Researcher: A phenylalanine on one of the target's strands faces the antibody's heavy chain. The target is a HicA family toxin from a type II toxin-antitoxin system of an unclassified Methanoculleus, and the binder is an Fv.

Target sequence: MSRRPANRKARYHQISSTRSISLPRHPVVSGFETIKALKKLGFSFLRQVGSHVQMRKVVEGRRLRVTIPLHDELSTATLNTIVTDVAEFEGMTKEQIYDLLR

Starting Fv: VH: QVQLQESGPGLVKPSQTLSLTCTVSAYSIDDIYLWNWIRQHPGKGLEWIGYISFDGNTDYNPSLKSRVTISRDTSKNQFSLKLSSVTAADTAVYYCARQKLALELDSWGQGTTLTVSS VL: DIQMTQSPSSLSASVGDRVTITCRASQNIENFVAWYQQKPGKVPKPLIYSANKLQSGVPSRFSGSGSGTDFTLTISSLQPEDVATYFCHQAYIAPQTFGAGTKLELK

Computed backbone of the complex, before any changes:
């Protein structure tokens, strides 16, 4: 397992590394709350079709479109897909994205 | 809590452009909501005109889209409606309203009456 | 475009009556229906969202039901202050559309 140092100031390097990771740390979030978090990351509203909102971010010729269901509670699978795609696009960890949702 | 207030002329002549402004207080128009214009013709139902989103994206009723522009001024926390080439058929009470995405219009202005008279 | 067909167009009822107003969408809109109350000379006021969820501050005698294409607004025991015109509204697919309204009067 690679031990690349976490980004410098984020937290205590050793304490961050030893912090207990609770496996079921998925927040229970609505589609609306997810859209709010994506707005903070610079995603823009593109359109709404039926029960789904599309948001998009374009940076230096790269783009990501994310589709968010307008449910009071997103399924774990849906939320994980959104978080994974956004984390990869932003160069952030999934935990950093989840923290924006709390 | 959020308050919306329409302003603009009460009387416009045919063929002119109607210009209305909605001033929003106690809530930022940059926060995630849709900012709508709705009108109600005398003795009739409600007609959706269009919205501008929290990030400036617009959507218009196809029946009006050739004549409608909705814009915003975030520094004044305002959004505006322009409706060109008005006729007597555009006489109505015009409302601005806040909408949670794909949900209800949860806060309305008090409305402003527009009369188009030759 | 999604047509919202509202019925009846008007009705009269007595205080204490159960009142039912219906709205039919021309295609499936899941639960993306809202209901509004408009008293004479006043602006529309939200009552119900997501077909069956009560807006804050709305009396519990109001309820909504339905999904898909058929929706109902119910007043379990009519009160004098419920005299108004009632509208259904869909924002599932643009253009957003409203029912033509149901004018509710006291007998």
């Amino acid at each position: 397992m690679s031990r690349r140092p976490a980004n410098r100031k984020a937290r205590y390097h050793q304490i961050s590394s030893t912090r207990s990771i609770s496996l079921p740390r998925h927040p229970v979030v609505s589609g609306f709350e997810t859209i709010k978090a994506l707005k903070k990351l610079g995603f823009s509203f593109l359109r709404q079709v039926g029960s789904h909102v599309q948001m998009r971010k374009v940076v230096e010729g790269r783009r990501l479109r994310v589709t968010i269901p307008l449910h009071d509670e997103l399924s774990t699978a849906t939320l994980n897909t959104i978080v994974t795609d956004v984390a990869e696009f932003e160069g952030m960890t999934k935990e950093q994205i989840y923290d924006l949702l709390r | 809590q959020v308050q919306l207030q329409e302003s603009g002329p009460g009387l416009v002549k045919p063929s002119q452009t109607l210009s209305l402004t909605c001033t929003v207080s106690a809530y930022s128009i940059d926060d995630i909501y849709l900012w709508n214009w709705i009108r109600q013709h005398p003795g009739k139902g409600l007609e959706w005109i269009g919205y501008i989103s929290f990030d400036g994206n617009t959507d218009y009723n196809p029946s009006l889209k050739s004549r409608v522009t909705i814009s915003r001024d975030t520094s004044k926390n305002q959004f505006s409606l322009k409706l060109s080439s008005v006729t007597a058929a555009d006489t109505a009470v015009y409302y601005c309203a806040r909408q949670k995405l794909a949900l209800e219009l949860d806060s309305w202005g008090q409305g402003t009456t527009l009369t188009v008279s030759s | 475009d999604i047509q919202m067909t509202q019925s009846p167009s008007s009705l009269s009822a007595s205080v204490g009556d159960r009142v039912t107003i219906t709205c039919r969408a021309s295609q499936n809109i899941e639960n993306f229906v809202a209901w509004y109350q408009q008293k004479p000379g006043k602006v529309p006021k939200p009552l119900i969202y997501s077909a069956n969820k009560l807006q804050s501050g709305v009396p519990s005698r109001f309820s909504g039901s339905g999904s898909g294409t058929d929706f109902t607004l119910t007043i379990s025991s009519l009160q004098p202050e419920d005299v108004a015109t009632y509208f259904c509204h869909q924002a599932y697919i643009a253009p957003q559309t409203f029912g033509a309204g149901t004018k509710l009067e006291l007998k």

How does the antibody sit?

Modeller: All structures and outcomes here are computed predictions, not measurements, and numbering runs sequentially along each chain. That phenylalanine is the target's Phe45, which meets CDR-H2 and CDR-H3. CDR-H1 lies against the target's helix from Phe32 to Lys39, while the light chain reaches its Gln48, Gly50 and Ser51. Each variant is built on the best design so far, the incumbent, and compared with it.

Researcher: Would heavy-chain p.Tyr51His + p.Asp55Ala tighten or loosen the grip on the target?

Modeller: Loosen it, the predictions say. In CDR-H2, Tyr51 rests against the target's Phe45 and Asp55 hydrogen-bonds to that residue's backbone. His51 makes no lasting contact, and Ala55 cannot form the bond. Either loss could matter.

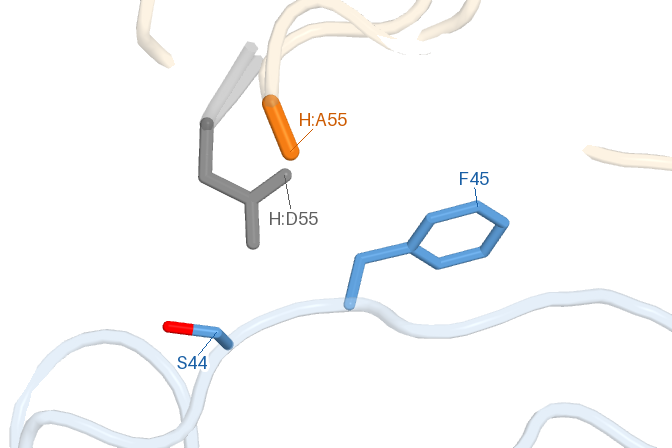
Heavy-chain p.Asp55Ala beside the target's Ser44 and Phe45, with the old side chain gray, the new one orange and target residues blue. Throughout, dashed lines are the polar contacts of just the one model drawn; the discussion ignores those that don't recur across predictions.

Researcher: Would heavy-chain p.Phe54Tyr + p.Asn57Asp with light-chain p.Glu30Gly bind less well than the incumbent?

Modeller: Yes, it is predicted to bind far less well. In the incumbent, Phe54 lies against the target's Lys39 and Phe45, Asn57 bonds to its Leu46 backbone, and Glu30 only grazes its Ser51. The variant has no reliable placement, so the contacts cannot identify the cause.

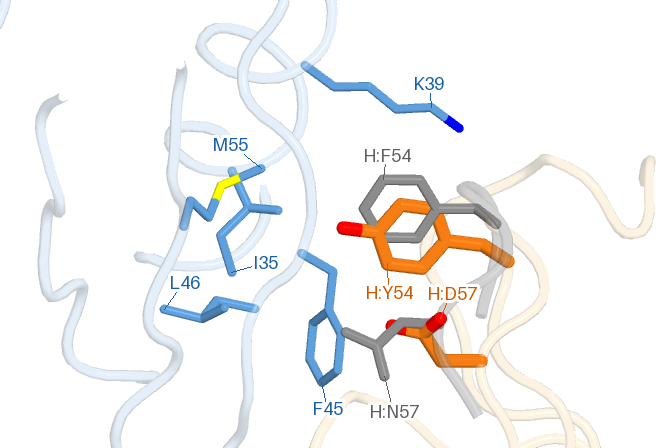
Heavy-chain p.Phe54Tyr + p.Asn57Asp with the target's Lys39, Phe45 and Leu46.

Researcher: Would binding be better or worse after heavy-chain p.Asp30Tyr + p.Ser53Asn + p.Asn57His?

Modeller: Worse, as modelled. Asp30 bonds through its backbone to the target's Lys39, Ser53 touches its Phe45, and Asn57 holds its Leu46 backbone. All three replacements add bulk, which might crowd the interface, but the variant's position is too uncertain to tell.

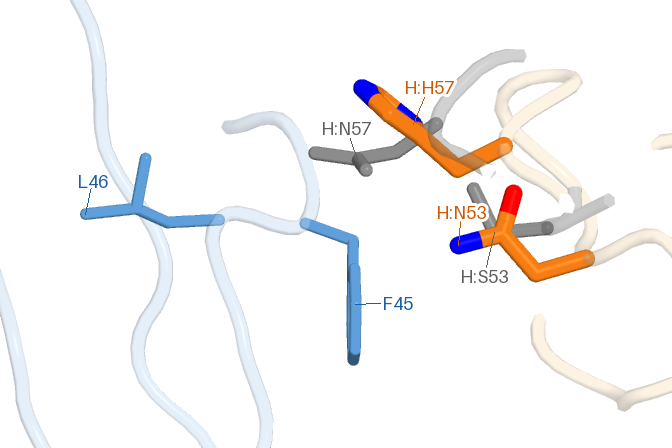
Heavy-chain p.Ser53Asn + p.Asn57His near the target's Phe45 and Leu46.

Researcher: With heavy-chain p.Ser53Trp + p.Phe54Arg, does the antibody become less sticky?

Modeller: Yes, much less sticky in the predictions. Both original residues touch the target's Phe45. Tryptophan needs far more room than serine, and arginine could bring a positive charge near the target's Lys39. These remain guesses, since no dependable complex emerges.

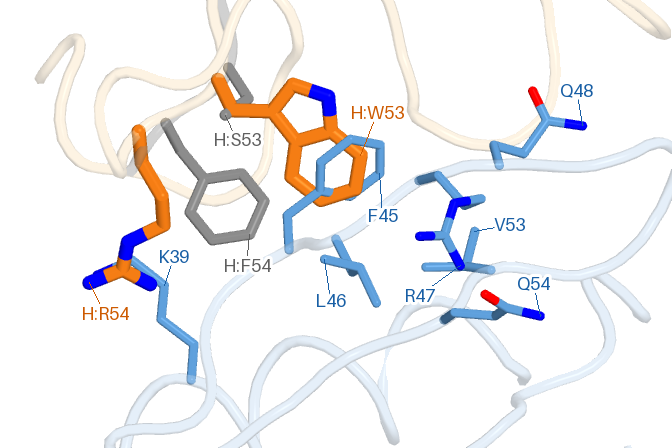
Heavy-chain p.Ser53Trp + p.Phe54Arg laid onto the earlier pose, with target residues including Lys39, Phe45 and Gln48.

Researcher: Is it true that heavy-chain p.Asp31Trp + p.Asp55Ile + p.Leu101Phe would leave binding unaffected?

Modeller: No, predicted binding drops sharply. Asp31 only brushes the target's Lys39, but Asp55 bonds to its strand, and Leu101 of CDR-H3 nestles against its Ile35 and Phe45. Isoleucine's side chain cannot hydrogen-bond, and the two aromatics may be too large. The docking is unresolved, so I cannot separate these effects.

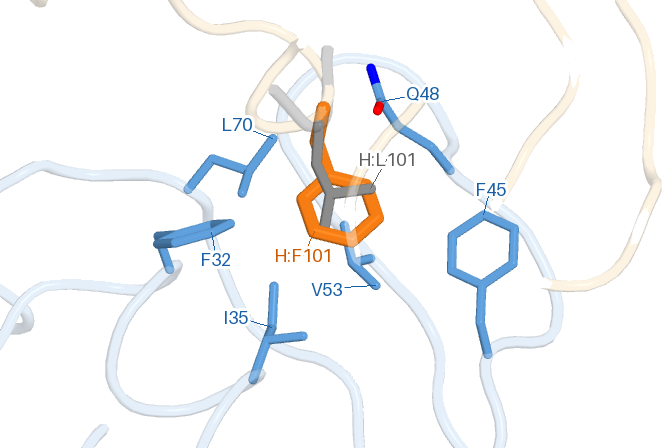
Heavy-chain p.Leu101Phe among target residues including Phe32, Ile35 and Phe45.

Researcher: Would heavy-chain p.Asp30Asn tighten or loosen the grip?

Modeller: Neither, according to the predictions. This CDR-H1 position bonds to the target's Lys39 through its backbone, which asparagine does equally well, so the charge seems dispensable. Heavy-chain Ala102 gains a backbone bond to the target's Gln48, without evident benefit. The starting design remains the incumbent.

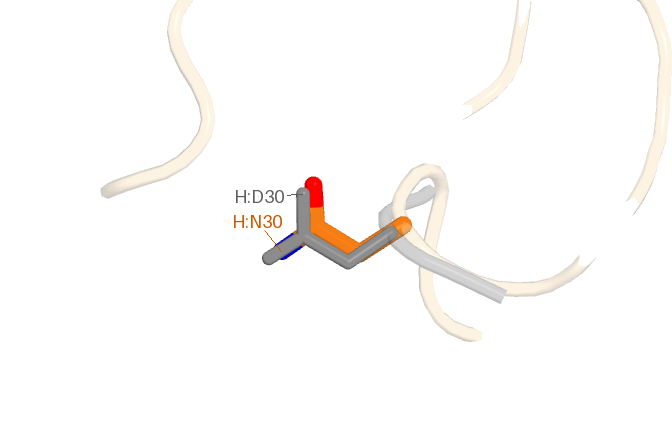
Heavy-chain p.Asp30Asn, with no target residue close enough to be drawn.

Researcher: Would heavy-chain p.Tyr51Gly + p.Phe54Gln with light-chain p.Glu30Lys bind less well?

Modeller: Yes, computed binding is far weaker. The variant removes two aromatic rings that lie against the target's Phe45 and reverses a charge near its Ser51. Losing the nonpolar cover is a plausible cause, though there is no trustworthy pose to confirm it.

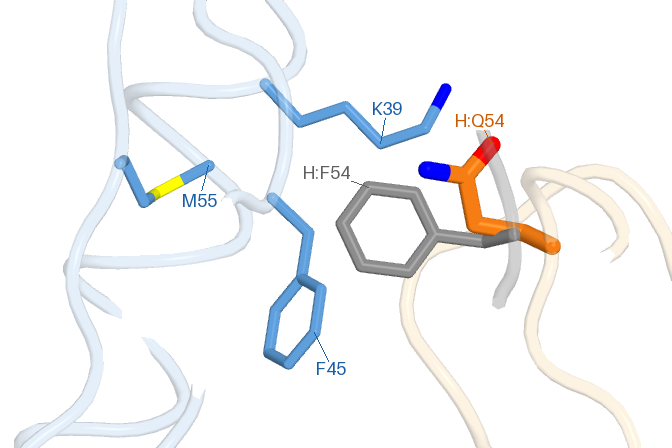
Heavy-chain p.Phe54Gln with the target's Lys39, Phe45 and Met55.

Researcher: Is binding better or worse after light-chain p.Tyr92His?

Modeller: The prediction is worse. Tyr92 of CDR-L3 covers the target's Gly50 and Ser51 and makes backbone bonds to its Gln48 and Gly50. His92 keeps the Gly50 contacts but loses the others. The larger ring probably helps seat this loop.

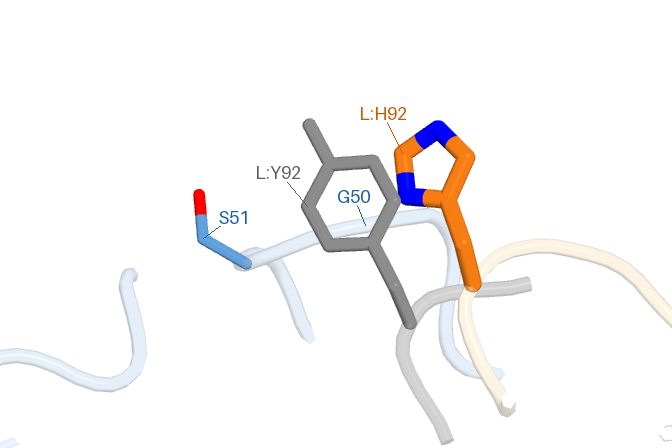
Light-chain p.Tyr92His beside the target's Gly50 and Ser51.

Researcher: Does light-chain p.Phe32His make the antibody less sticky?

Modeller: No, it is predicted to become much stickier. Phe32 of CDR-L1 simply leans on the target's Ser51 and Leu70. His32 lies against the target's Gly50 and Ser51 and hydrogen-bonds to the Ser51 backbone, so a polar ring seems to suit this loop. Light-chain Tyr92 and Ile93 also gain contact with the target's Val49. Some contacts go, including the salt bridge from light-chain Lys53 to the target's Asp72, yet this becomes the incumbent.

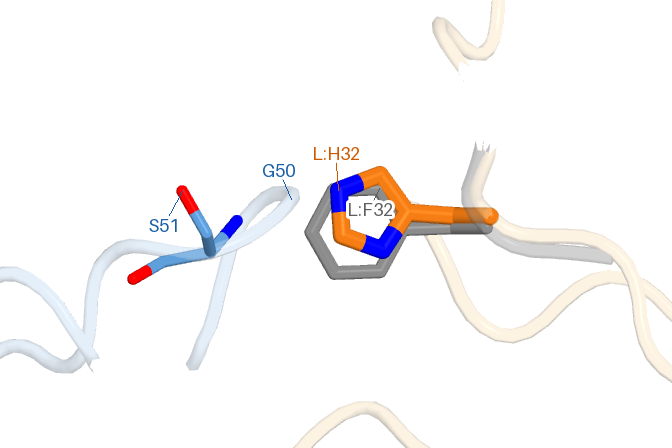
Light-chain p.Phe32His at the target's Gly50 and Ser51, with the old binder laid onto the new pose.

Researcher: Would heavy-chain p.Tyr51Phe with light-chain p.Tyr92Ile leave binding unaffected?

Modeller: No, expected binding falls steeply. One replacement removes a hydroxyl near the target's Phe45, and the other puts a branched side chain where a ring covers its Val49 and Gly50. The earlier result at light-chain 92 makes me suspect the second, but neither is isolated and the variant cannot be placed with confidence.

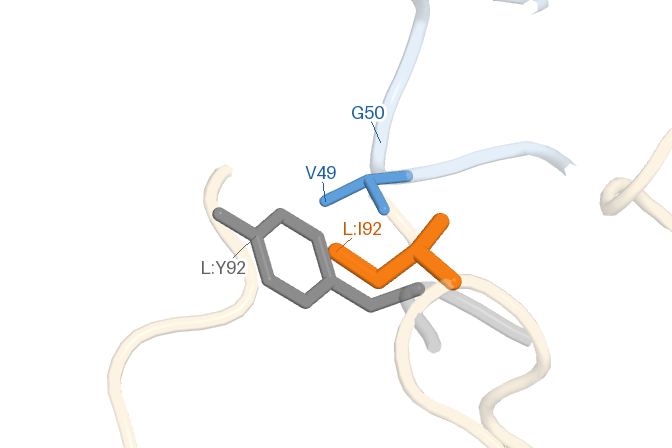
Light-chain p.Tyr92Ile laid onto the earlier pose, beside the target's Val49 and Gly50.

Researcher: Would heavy-chain p.Ala102Pro with light-chain p.Gln96Tyr tighten or loosen the grip?

Modeller: Tighten it, as modelled. Ala102 of CDR-H3 contacts only the target's Gln48. Pro102 gives up a backbone bond there but also reaches the target's Ser51 and Leu70, and may stiffen its own loop. In CDR-L3, Gln96 makes no lasting contact, whereas the longer Tyr96 hydrogen-bonds to the target's Gln48. Either could drive the gain. Both carry forward, although heavy-chain Asn57 loses its bond to the target's Leu46.

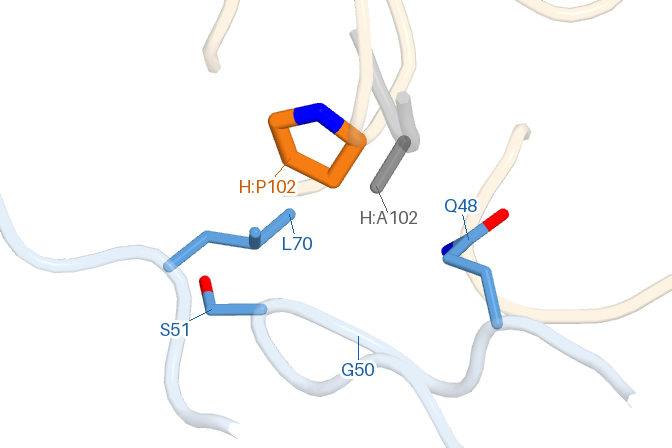
Heavy-chain p.Ala102Pro with the target's Gln48, Gly50, Ser51 and Leu70.

Researcher: Would heavy-chain p.Asp55Ala with light-chain p.Tyr96Ser bind less well than this incumbent?

Modeller: Yes, far less well by prediction. Ala55 again forfeits the bond to the target's Phe45 backbone, and Ser96 appears too short to reach its Gln48. Polar anchors on both chains disappear together, and their separate costs are unknown.

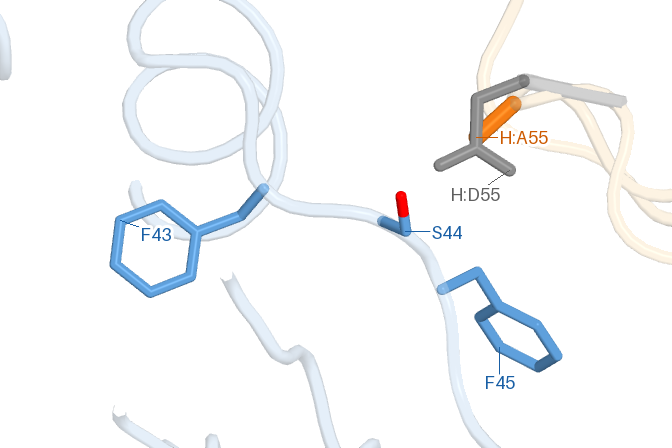
Heavy-chain p.Asp55Ala near the target's Phe43, Ser44 and Phe45.

Researcher: Better or worse after heavy-chain p.Asp30Gln + p.Phe54Leu + p.Asp55Glu?

Modeller: Much worse, the predictions suggest. Phe54 now spans the target's Ile35, Lys39, Phe45 and Met55, while Leu54 holds none of them steadily. Glu55 forms a salt bridge with the target's Lys39 but abandons the Phe45 backbone, and Gln30 lacks Asp30's bond to that lysine. The new charge pair apparently cannot make up for these losses.

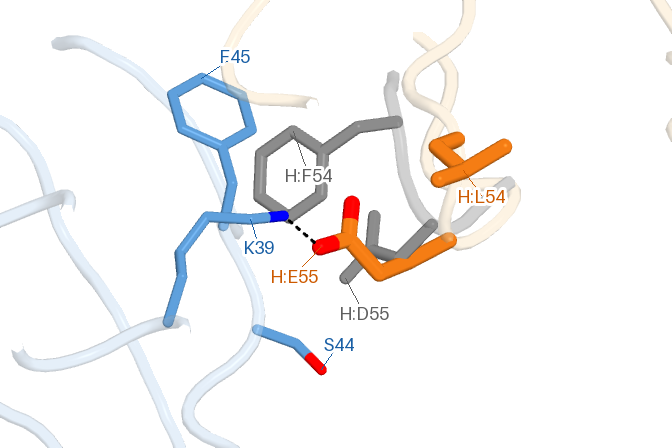
Heavy-chain p.Phe54Leu + p.Asp55Glu with the target's Lys39, Ser44 and Phe45, the old binder laid onto the new pose.

Researcher: With heavy-chain p.Asn57Thr + p.Glu104Gly and light-chain p.Asn52Ser, does it become less sticky?

Modeller: No, stickier in the computation. Asn57 by now only skims the target's Ser44 and Phe45. Thr57 rests against that phenylalanine and bonds to its backbone, a pairing that suits threonine's methyl and hydroxyl. The other two positions have no steady target contact before or after. Thr57 is thus the likeliest contributor, though it is not isolated. All three join the incumbent.

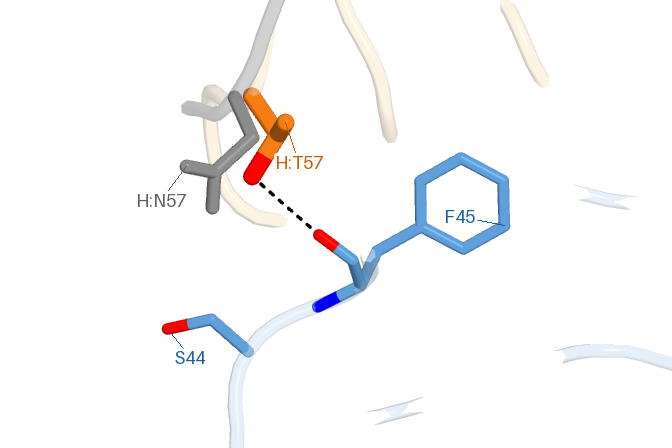
Heavy-chain p.Asn57Thr beside the target's Ser44 and Phe45.

Researcher: Is it true that heavy-chain p.Ser53Asn + p.Leu101Ile would leave binding unaffected?

Modeller: No, modelled binding drops greatly. Asn53 still touches the target's Phe45, and Ile101 keeps leucine's contacts with the target's Phe45 and Gln48 while adding its Phe32, Val53 and Leu70. However, heavy-chain Leu34, Tyr51 and Asp55 all stop packing against that Phe45. I infer that the altered shapes disturb the fit around its ring.

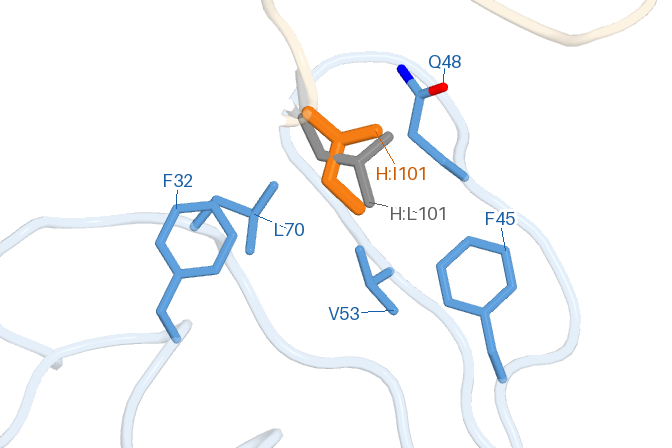
Heavy-chain p.Leu101Ile among the target's Phe32, Phe45, Gln48, Val53 and Leu70.

Researcher: Would heavy-chain p.Asp55Arg with light-chain p.Tyr92Thr + p.Tyr96Gly tighten or loosen the grip?

Modeller: Loosen it greatly, in prediction. Asp55 bonds to the target's Phe45 backbone, both tyrosines bond to its Gln48, and Tyr92 also covers its Val49 and Gly50. A charge reversal and the loss of both rings could upset both anchor points, but no convincing pose is left to inspect.

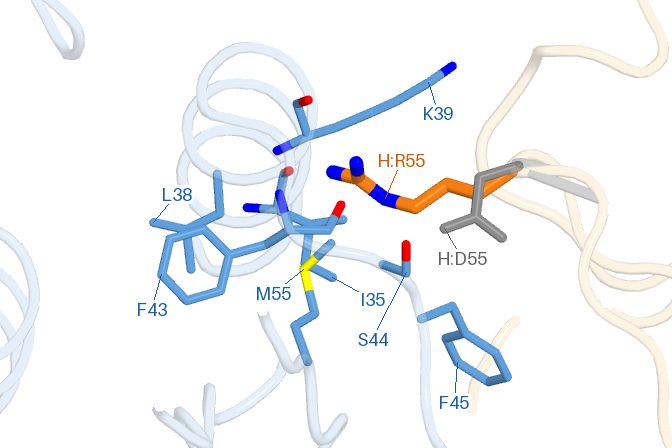
Heavy-chain p.Asp55Arg laid onto the earlier pose, with target residues including Lys39, Ser44 and Phe45.

Researcher: Which design is best overall?

Modeller: The one with heavy-chain p.Asn57Thr + p.Ala102Pro + p.Glu104Gly and light-chain p.Phe32His + p.Asn52Ser + p.Gln96Tyr. It is predicted to bind far better than the start, with a confidently modelled interface.

Final Fv: VH: QVQLQESGPGLVKPSQTLSLTCTVSAYSIDDIYLWNWIRQHPGKGLEWIGYISFDGTTDYNPSLKSRVTISRDTSKNQFSLKLSSVTAADTAVYYCARQKLPLGLDSWGQGTTLTVSS VL: DIQMTQSPSSLSASVGDRVTITCRASQNIENHVAWYQQKPGKVPKPLIYSASKLQSGVPSRFSGSGSGTDFTLTISSLQPEDVATYFCHQAYIAPYTFGAGTKLELK

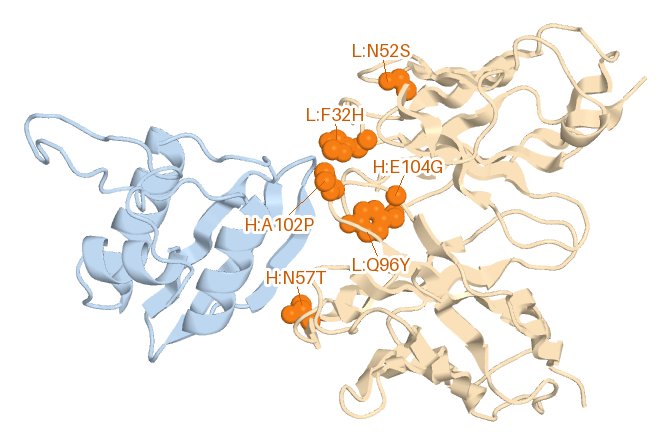
The final complex, with the target pale blue, the binder pale orange and side chains that differ from the start as orange spheres.

Researcher: What does this target want from a binder?

Modeller: The predictions favor a close-fitting collar around the target's Phe45. The heavy chain supplies it with aromatic Tyr51 and Phe54, small Ser53, and aliphatic Leu34 and Leu101, while short, polar Asp55 and Thr57 bond to the strand's backbone. Heavy-chain Ile32 adds nonpolar cover on the neighboring helix.

They also favor hydrogen bonds and snug rings along the target's Gln48 to Ser51. Light-chain His32 at the target's Ser51 is the one gain traced to a single replacement. Light-chain Tyr92 covers the target's Val49 and Gly50, light-chain Tyr96 reaches its Gln48, and heavy-chain Pro102 sits against its Ser51 and Leu70.

They disfavor shrinking either of those light-chain tyrosines, replacing heavy-chain Asp55, or reshaping the collar at heavy-chain 51, 53, 54 and 101, though most of that evidence comes from combined replacements. Here an extra salt bridge or a wider spread of contacts does not appear to repay a poorer fit around the target's Phe45.